Antibody changes against a Bacteroides DUF1573 protein

The starting design is an antibody Fv, a heavy and a light variable domain, for which modelling finds no reliable way of sitting on the target. That target is a DUF1573 domain-containing protein from Bacteroides, possibly just one domain of it. Every structure and binding outcome here is a computed prediction, with no measured affinity behind it.

Target sequence: MISENLIDLGEFFLTIPQHCTFTLKNVGDDLLVIDDVITSCGCTSVVYSREPVQPGKSLDLAVTYKADHPEHFNKTITVYCNVPDSPLQLKITGDAQ

Starting design: VH: DVQLKQSGPGLVQPSQSLSITCTVSGFSLTSDEVHWVRQSPGKGLEWLGVIWGKGLIVYNAAFISRLTISKDNSKSQVFFKMNSLQANDTGIYYCGRGIPARAIDYWGQGTSVTVSS VL: DIQMTQTTSSLSASLGDRVTISCRASQDINNRLNWYQQKPDGTVKLLIYYATNLQSGVPSRFSGSGSGTDYSLTISNLEQEDIATYFCQQTFITSSTFGGGTKLEIK

Co-folded model of the target and the binder:
């Protein structure tokens, strides 16, 4: 289970990197293993631990976004893991100025 | 360069224990997991277990009663010990580095084990 | 447990041929399938991960395909160095399993 699949970063200046966190909770009976995390562009980076998540525990995906031009953006983060509904789709949005 | 080098005995008497040391270089045992796999004429490739960076260990259920995996992060060594060997445990035993997709990208050279009948 | 079946245990082909090796899982494994090459000297090399992704350093004549329960490894333009045994592996559940292998020979 994921805490939310969309985070709006709001309005910000181009020179200021933005940060947010997605939390994945293992609500199953087996270990949750993250196979890969893929971003839709190099403007988005994700840091996470490869350690399996035990039942009832959670994993944080720490996201950094840095825009290089003004835009309203919608970026996708794809998480591959050992669950039937994988891959999981997460999104960040905002307005870089 | 990533390398996994294995040591341990090649000939084992029935009911004795097998011990293999897997010495790794080019990656850290605190971050990357190490898998153990064996290959035998009767059963082909069998996954035996894994030790993760923070020390979580998962065993193949068929081996859990007689298999112990451990490691020493500071020495870059992973230890494999299996008790009560029988003839059908004859085969080649590998350690390997785990990567995303739970694939094994670098394999040790293998330890050939013969259990005399 | 998830059984992985490679029904063809041995295969002969000519240099330059296109060869396909099949692997079937006993249940849907959601593309959690890897392919390995074992040379006659016993060395093992990862070829394909997550069903279709080519591992770095593997020649582009290797490709993976399939979904659900049915997966394939294809070698185009077969070369002498491709003499090996090929194994599939599921990693959908923690206790992973391998196929029985397909030995490839050049005639």

H: marks heavy-chain residues and L: light-chain residues, while target residues have no prefix. Numbering runs sequentially along each chain rather than following an antibody scheme. Each round alters the parent, meaning the best design so far, and is compared with it.

Round 1. What happens with E to H at position H:33 and K to Q at position H:54? Prediction: the modelled interaction gets weaker. The changes remove a negative charge from CDR-H1 and a positive one from CDR-H2. Neither parent nor variant has a dependable placement, so contacts cannot explain the result. The starting design remains the parent.

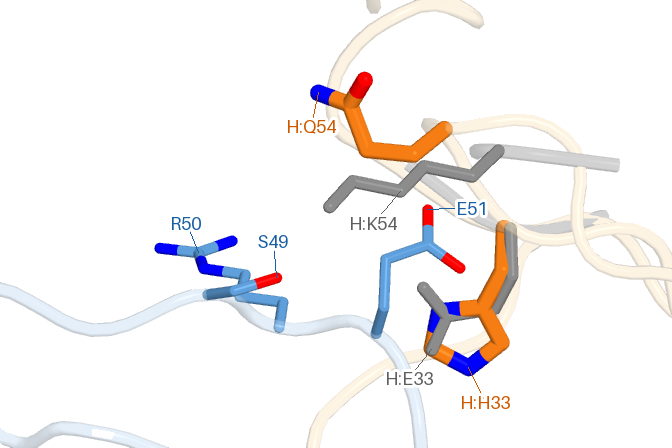
E to H at H:33 and K to Q at H:54 are shown with target S49, R50 and E51, with old side chains gray, new ones orange and target residues blue. Dashes in these pictures mark polar contacts in a single prediction; the text counts only contacts that most of the models share.

Round 2. How does the design fare with D to K at position H:32 and F to Y at position L:92? Prediction: the pair is expected to hurt. One change reverses a charge in CDR-H1, and the other adds a hydroxyl to a ring in CDR-L3. The binding position is still uncertain, and the effects cannot be separated. Both are dropped.

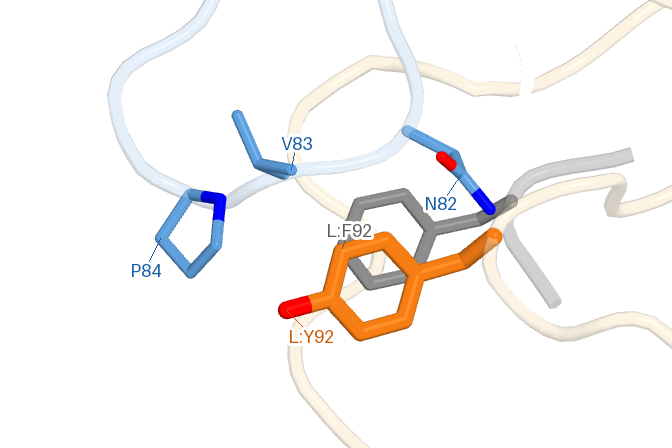
F to Y at L:92 is shown with target N82, V83 and P84.

Round 3. What does Y to F at position L:50 do? Prediction: it is tolerated, leaving binding about the same. This CDR-L2 residue keeps its ring and loses its hydroxyl. The hydroxyl seems to matter little in this parent, though neither version docks reliably enough to show why. The parent keeps its tyrosine.

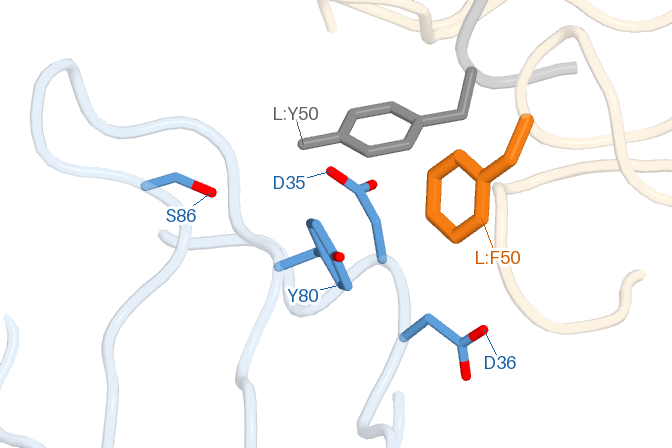
Y to F at L:50 is shown with target D35, D36, Y80 and S86.

Round 4. What follows from T to Q at position L:94? Prediction: the change weakens modelled binding. A short, branched polar side chain in CDR-L3 becomes a longer, more flexible one. With no settled arrangement before or after, there is no contact to blame. Threonine stays.

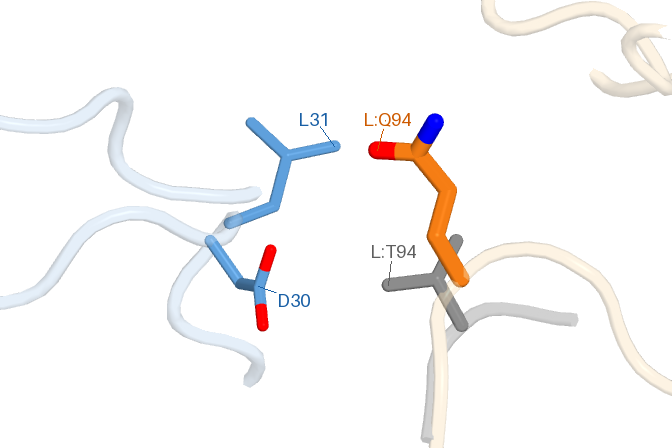
T to Q at L:94 is shown with target D30 and L31.

Round 5. What is the effect of K to L at position H:54 and N to F at position L:30? Prediction: together they boost binding. A defined placement now emerges. H:L54 rests against E51 and hydrogen-bonds to it through its own backbone, while L:F30, in CDR-L1, lies against P84.

Leucine can cover the carbon stretch of a glutamate side chain, and aromatic rings pack well on proline. Either contact might help seat the antibody, so neither change gets sole credit. This variant becomes the parent.

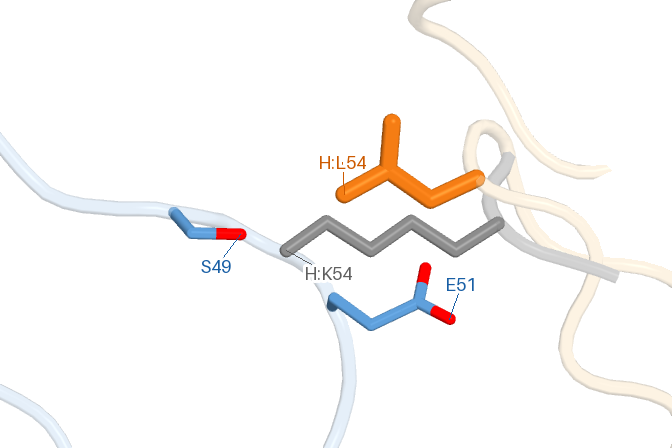
K to L at H:54 is shown with target S49 and E51.

Round 6. How does binding respond to R to M at position L:32 and F to Y at position L:92? Prediction: the modelled interaction gets stronger. In CDR-L1, L:R32 hydrogen-bonds to S86 and the backbone of C81, whereas methionine simply packs against N82. L:Y92 does what phenylalanine does, bonding to N82 through its backbone and covering the target loop at N82, V83 and P84.

Meanwhile, in CDR-H3, H:P100 comes to rest on D35 and H:R102 forms a salt bridge with it. A smaller, uncharged residue at L:32 may let the antibody settle closer to D35, although the two changes are not tested apart here. Both pass into the new parent.

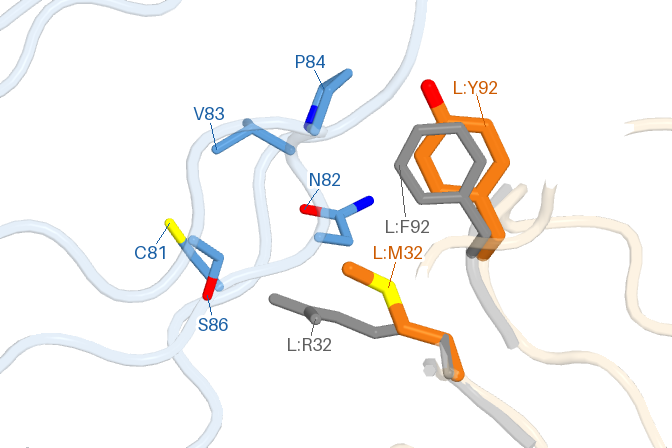
F to Y at L:92 and R to M at L:32 are shown with target C81, N82, V83, P84 and S86.

Round 7. What comes of F to L at position L:30 and Y to W at position L:50? Prediction: the combination is severely damaging. In the parent, L:F30 lies on P84, and L:Y50 just grazes the strand residues D35 and Y80. The variant has no reliable placement. Leucine may cover the proline less well, or tryptophan may be too bulky beside the strands. Neither is kept.

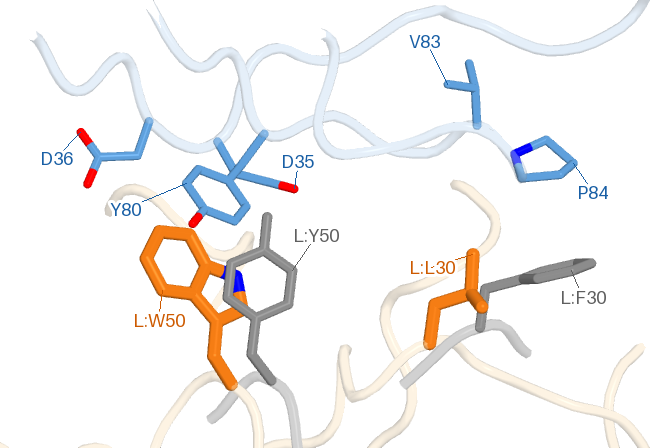
Y to W at L:50 and F to L at L:30 are shown with target D35, D36, Y80, V83 and P84.

Round 8. What happens with L to R at position H:54? Prediction: binding is expected to diminish. Arginine still lies against E51, but it loses the backbone hydrogen bond that H:L54 makes and gains no salt bridge. The position seems to depend on local fit more than on opposite charges being close. Leucine stays.

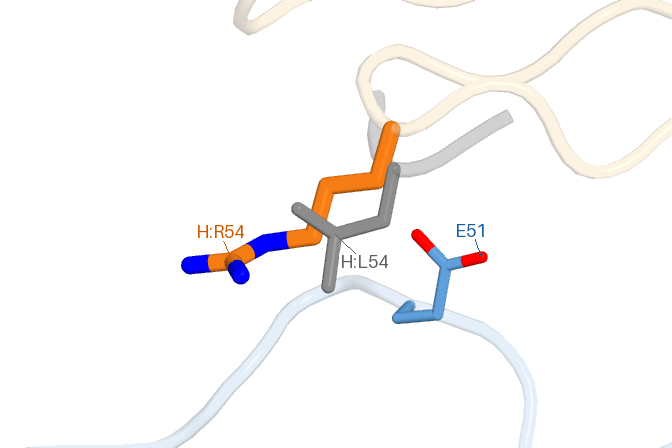
L to R at H:54 is shown with target E51.

Round 9. How does the design fare with G to H at position H:53 and F to H at position L:30? Prediction: the modelled interaction gets weaker. H:G53, in CDR-H2, only brushes E51, while histidine packs against both R50 and E51. L:H30 keeps the contact with P84. In addition, H:D32 forms a salt bridge with R50, and L:M32 reaches C81.

These added contacts do not explain the decline. Replacing glycine might strain the loop, or burying polar histidine might carry a cost. The parent is unchanged.

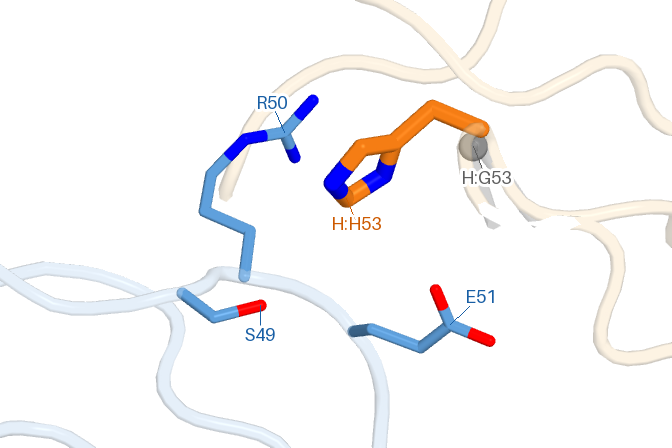
G to H at H:53 is shown with target S49, R50 and E51.

Round 10. What follows from M to T at position L:32 and Y to V at position L:50? Prediction: binding is expected to weaken sharply. The parent has L:M32 against N82 and L:Y50 at the edge of D35 and Y80, while the variant no longer docks convincingly. Both replacements are short and branch near the backbone, so they may fail to reach the target. Both are discarded.

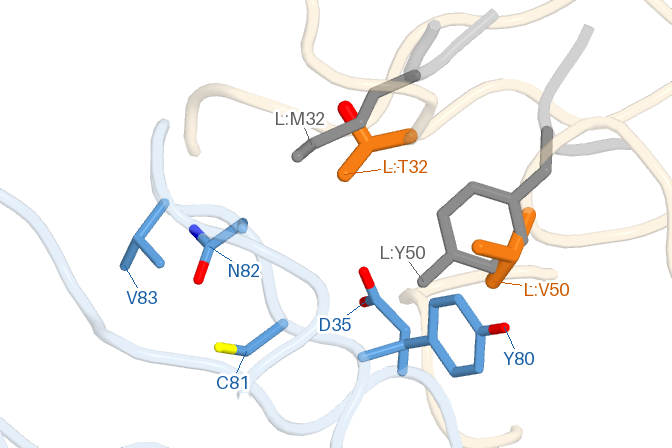
M to T at L:32 and Y to V at L:50 are shown with target D35, Y80, C81, N82 and V83.

Round 11. What is the effect of L to I at position H:54 and P to D at position H:100? Prediction: the pair is expected to hurt badly. H:L54 holds E51 and H:P100 rests on D35 in the parent, but the variant's position is uncertain. Aspartate near D35 could bring charge repulsion, and losing proline could loosen CDR-H3. The earlier branch point of isoleucine might also disturb the fit at E51. The parent stands.

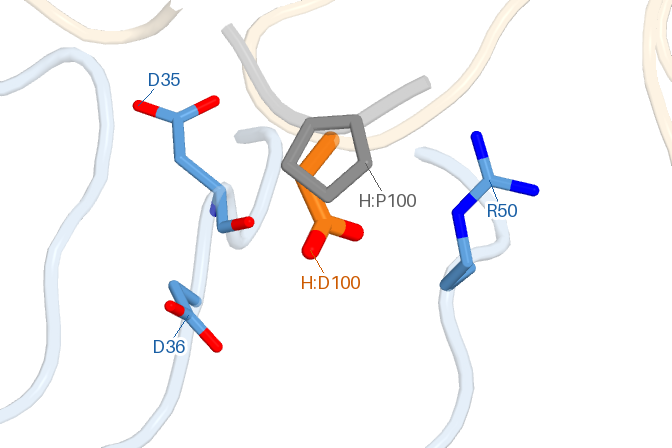
P to D at H:100 is shown with target D35, D36 and R50.

Round 12. What comes of G to R at position H:53 and L to F at position H:54? Prediction: the changes greatly diminish modelled binding. In the parent, glycine skims E51 and leucine packs and bonds there. With both enlarged, no trustworthy placement remains. Crowding is a plausible cause, as is repulsion between the new arginine and R50. Neither change goes forward.

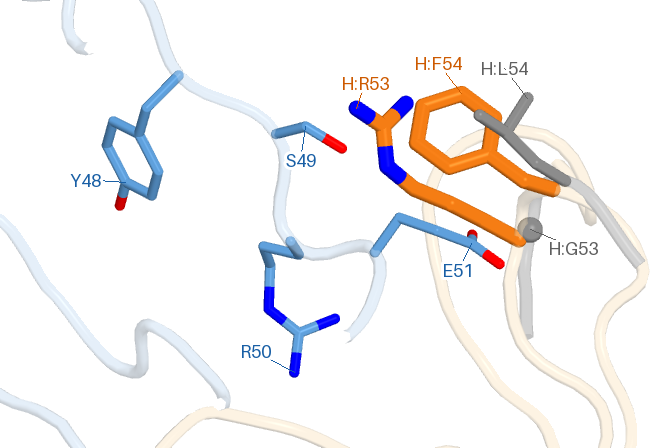
G to R at H:53 and L to F at H:54 are shown with target Y48, S49, R50 and E51, with the variant laid onto the parent's pose.

Round 13. What does A to P at position H:101 do? Prediction: the change is advantageous. The backbone of H:A101 hydrogen-bonds to D35, while proline gives up that bond and makes only light contact. Elsewhere, H:D32 gains a salt bridge with R50, H:V58 meets L31, and L:T94 meets D30.

Proline restricts the backbone, so a second one beside H:P100 may hold CDR-H3 in a shape that suits the wider interface. That could outweigh the lost bond. H:P101 joins the parent.

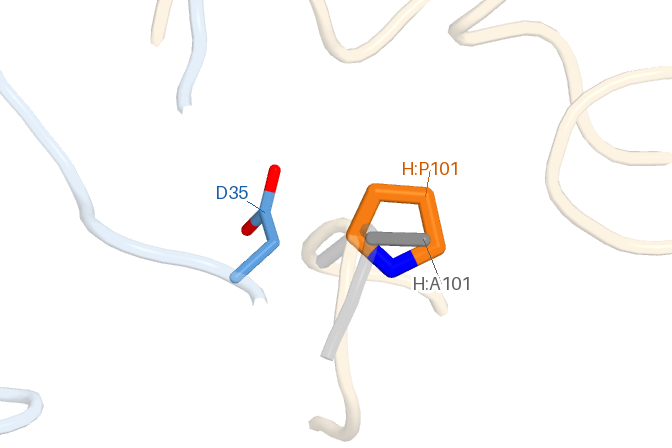
A to P at H:101 is shown with target D35.

Round 14. How does binding respond to F to N at position L:30 and Y to F at position L:92? Prediction: the pair strengthens modelled binding. Both changes restore starting residues. L:N30 trades the ring contact on P84 for hydrogen bonds to the backbone of V83 and S86, a task that suits its amide. L:F92 keeps the backbone bond to N82 and packs on N82, V83 and P84, the last of which tyrosine does not reach in this parent.

H:L56 also gains contact with L31, and L:M32 with C81. The restored residues appear to share the work, one bonding to the target loop and the other covering it. Both are carried forward.

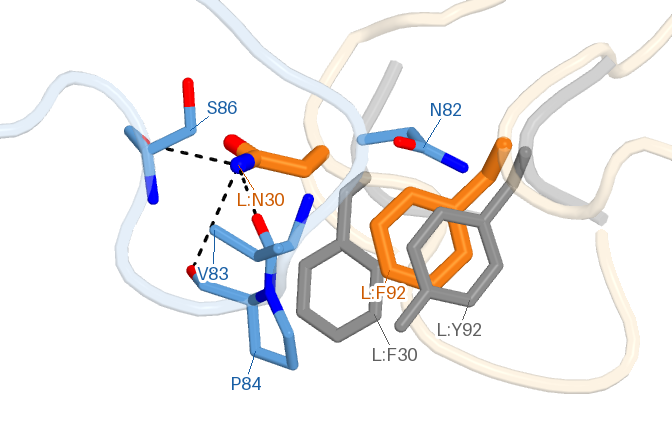
Y to F at L:92 and F to N at L:30 are shown with target N82, V83, P84 and S86.

Round 15. What happens with G to K at position H:53 and P to S at position H:101? Prediction: the modelled interaction gets much weaker. In this parent, the backbone of H:G53 bonds to E51 and H:P101 packs on D35. The variant finds no dependable position. Lysine may crowd the space near R50 and E51, and serine may relax CDR-H3. Both are dropped.

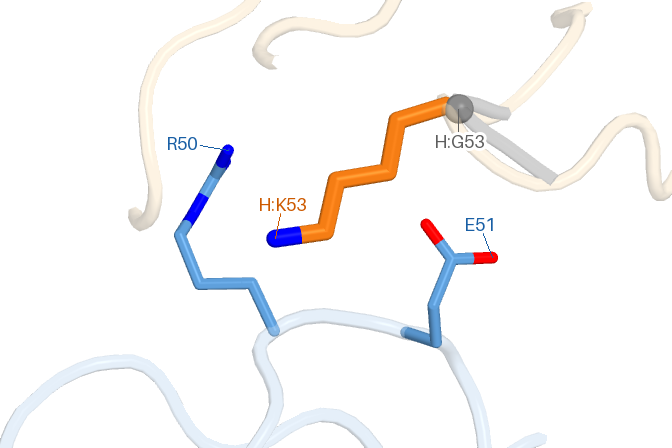
G to K at H:53 is shown with target R50 and E51, with the variant laid onto the parent's pose.

Round 16. How does the design fare with P to A at position H:101 and I to T at position L:93? Prediction: the pair is heavily damaging. Alanine replaces the proline's packing on D35 with a backbone-to-backbone hydrogen bond. In CDR-L3, L:I93 grazes D30, whereas threonine makes no lasting contact.

The backbone of H:L56 gains a bond to E51, but H:P100 leaves D35 and L:T94 loses its backbone bond to D30. The result fits the advantage of proline in round 13, though the L:93 change may contribute. The parent is retained.

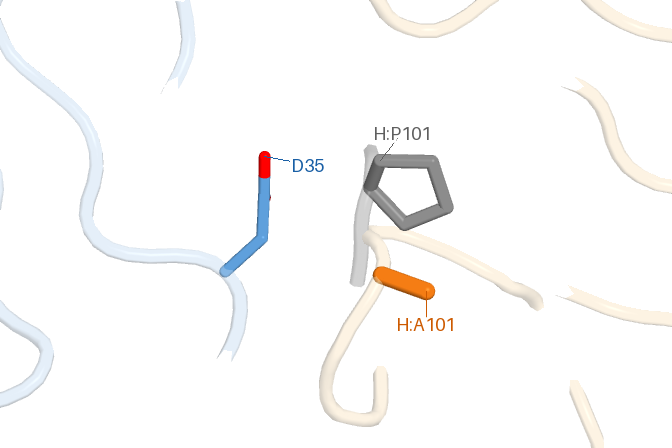
P to A at H:101 is shown with target D35.

The best design overall comes from round 14. It is predicted to bind far better than the start, with moderate confidence in its interface. Its net changes are K to L at position H:54, A to P at position H:101 and R to M at position L:32.

Final design: VH: DVQLKQSGPGLVQPSQSLSITCTVSGFSLTSDEVHWVRQSPGKGLEWLGVIWGLGLIVYNAAFISRLTISKDNSKSQVFFKMNSLQANDTGIYYCGRGIPPRAIDYWGQGTSVTVSS VL: DIQMTQTTSSLSASLGDRVTISCRASQDINNMLNWYQQKPDGTVKLLIYYATNLQSGVPSRFSGSGSGTDYSLTISNLEQEDIATYFCQQTFITSSTFGGGTKLEIK

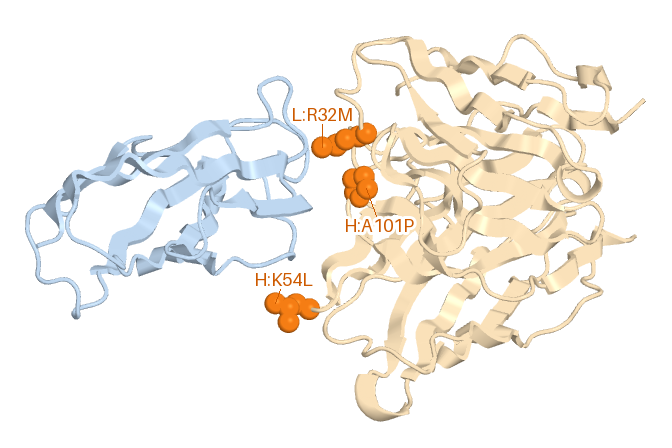
The whole final complex has the target in pale blue, the binder in pale orange and the side chains that differ from the start as orange spheres.

What does this target want from a binder? Around R50, E51 and P52, the predictions favor acidic side chains beside a compact, nonpolar CDR-H2. H:D32 and H:E33 form salt bridges with R50, and the backbone of H:S31 bonds to it. H:G53 and H:L54 bond to E51 through their backbones, while H:W52 covers V33 and P52, and H:L56 covers L31 and P52. At D35, the models favor a stiff loop and a positive charge, supplied by H:P100, H:P101 and H:R102.

From Y80 to S86, the favored light chain combines packing with backbone recognition. The ring of L:Y50 meets Y80, flexible L:M32 reaches C81 and N82, L:F92 covers N82 to P84, and the amide of L:N30 bonds to the target backbone. Small, polar L:T94 bonds to D30 and packs on L31.

The predictions argue most directly against arginine at H:54, alanine at H:101 and, in the starting design, glutamine at L:94. Paired changes also suggest avoiding large residues at H:53, an acid at H:100, short branched residues at L:32 and L:50, and tryptophan at L:50. Overall, the models favor loops that fit the target together, even at the price of an individual hydrogen bond.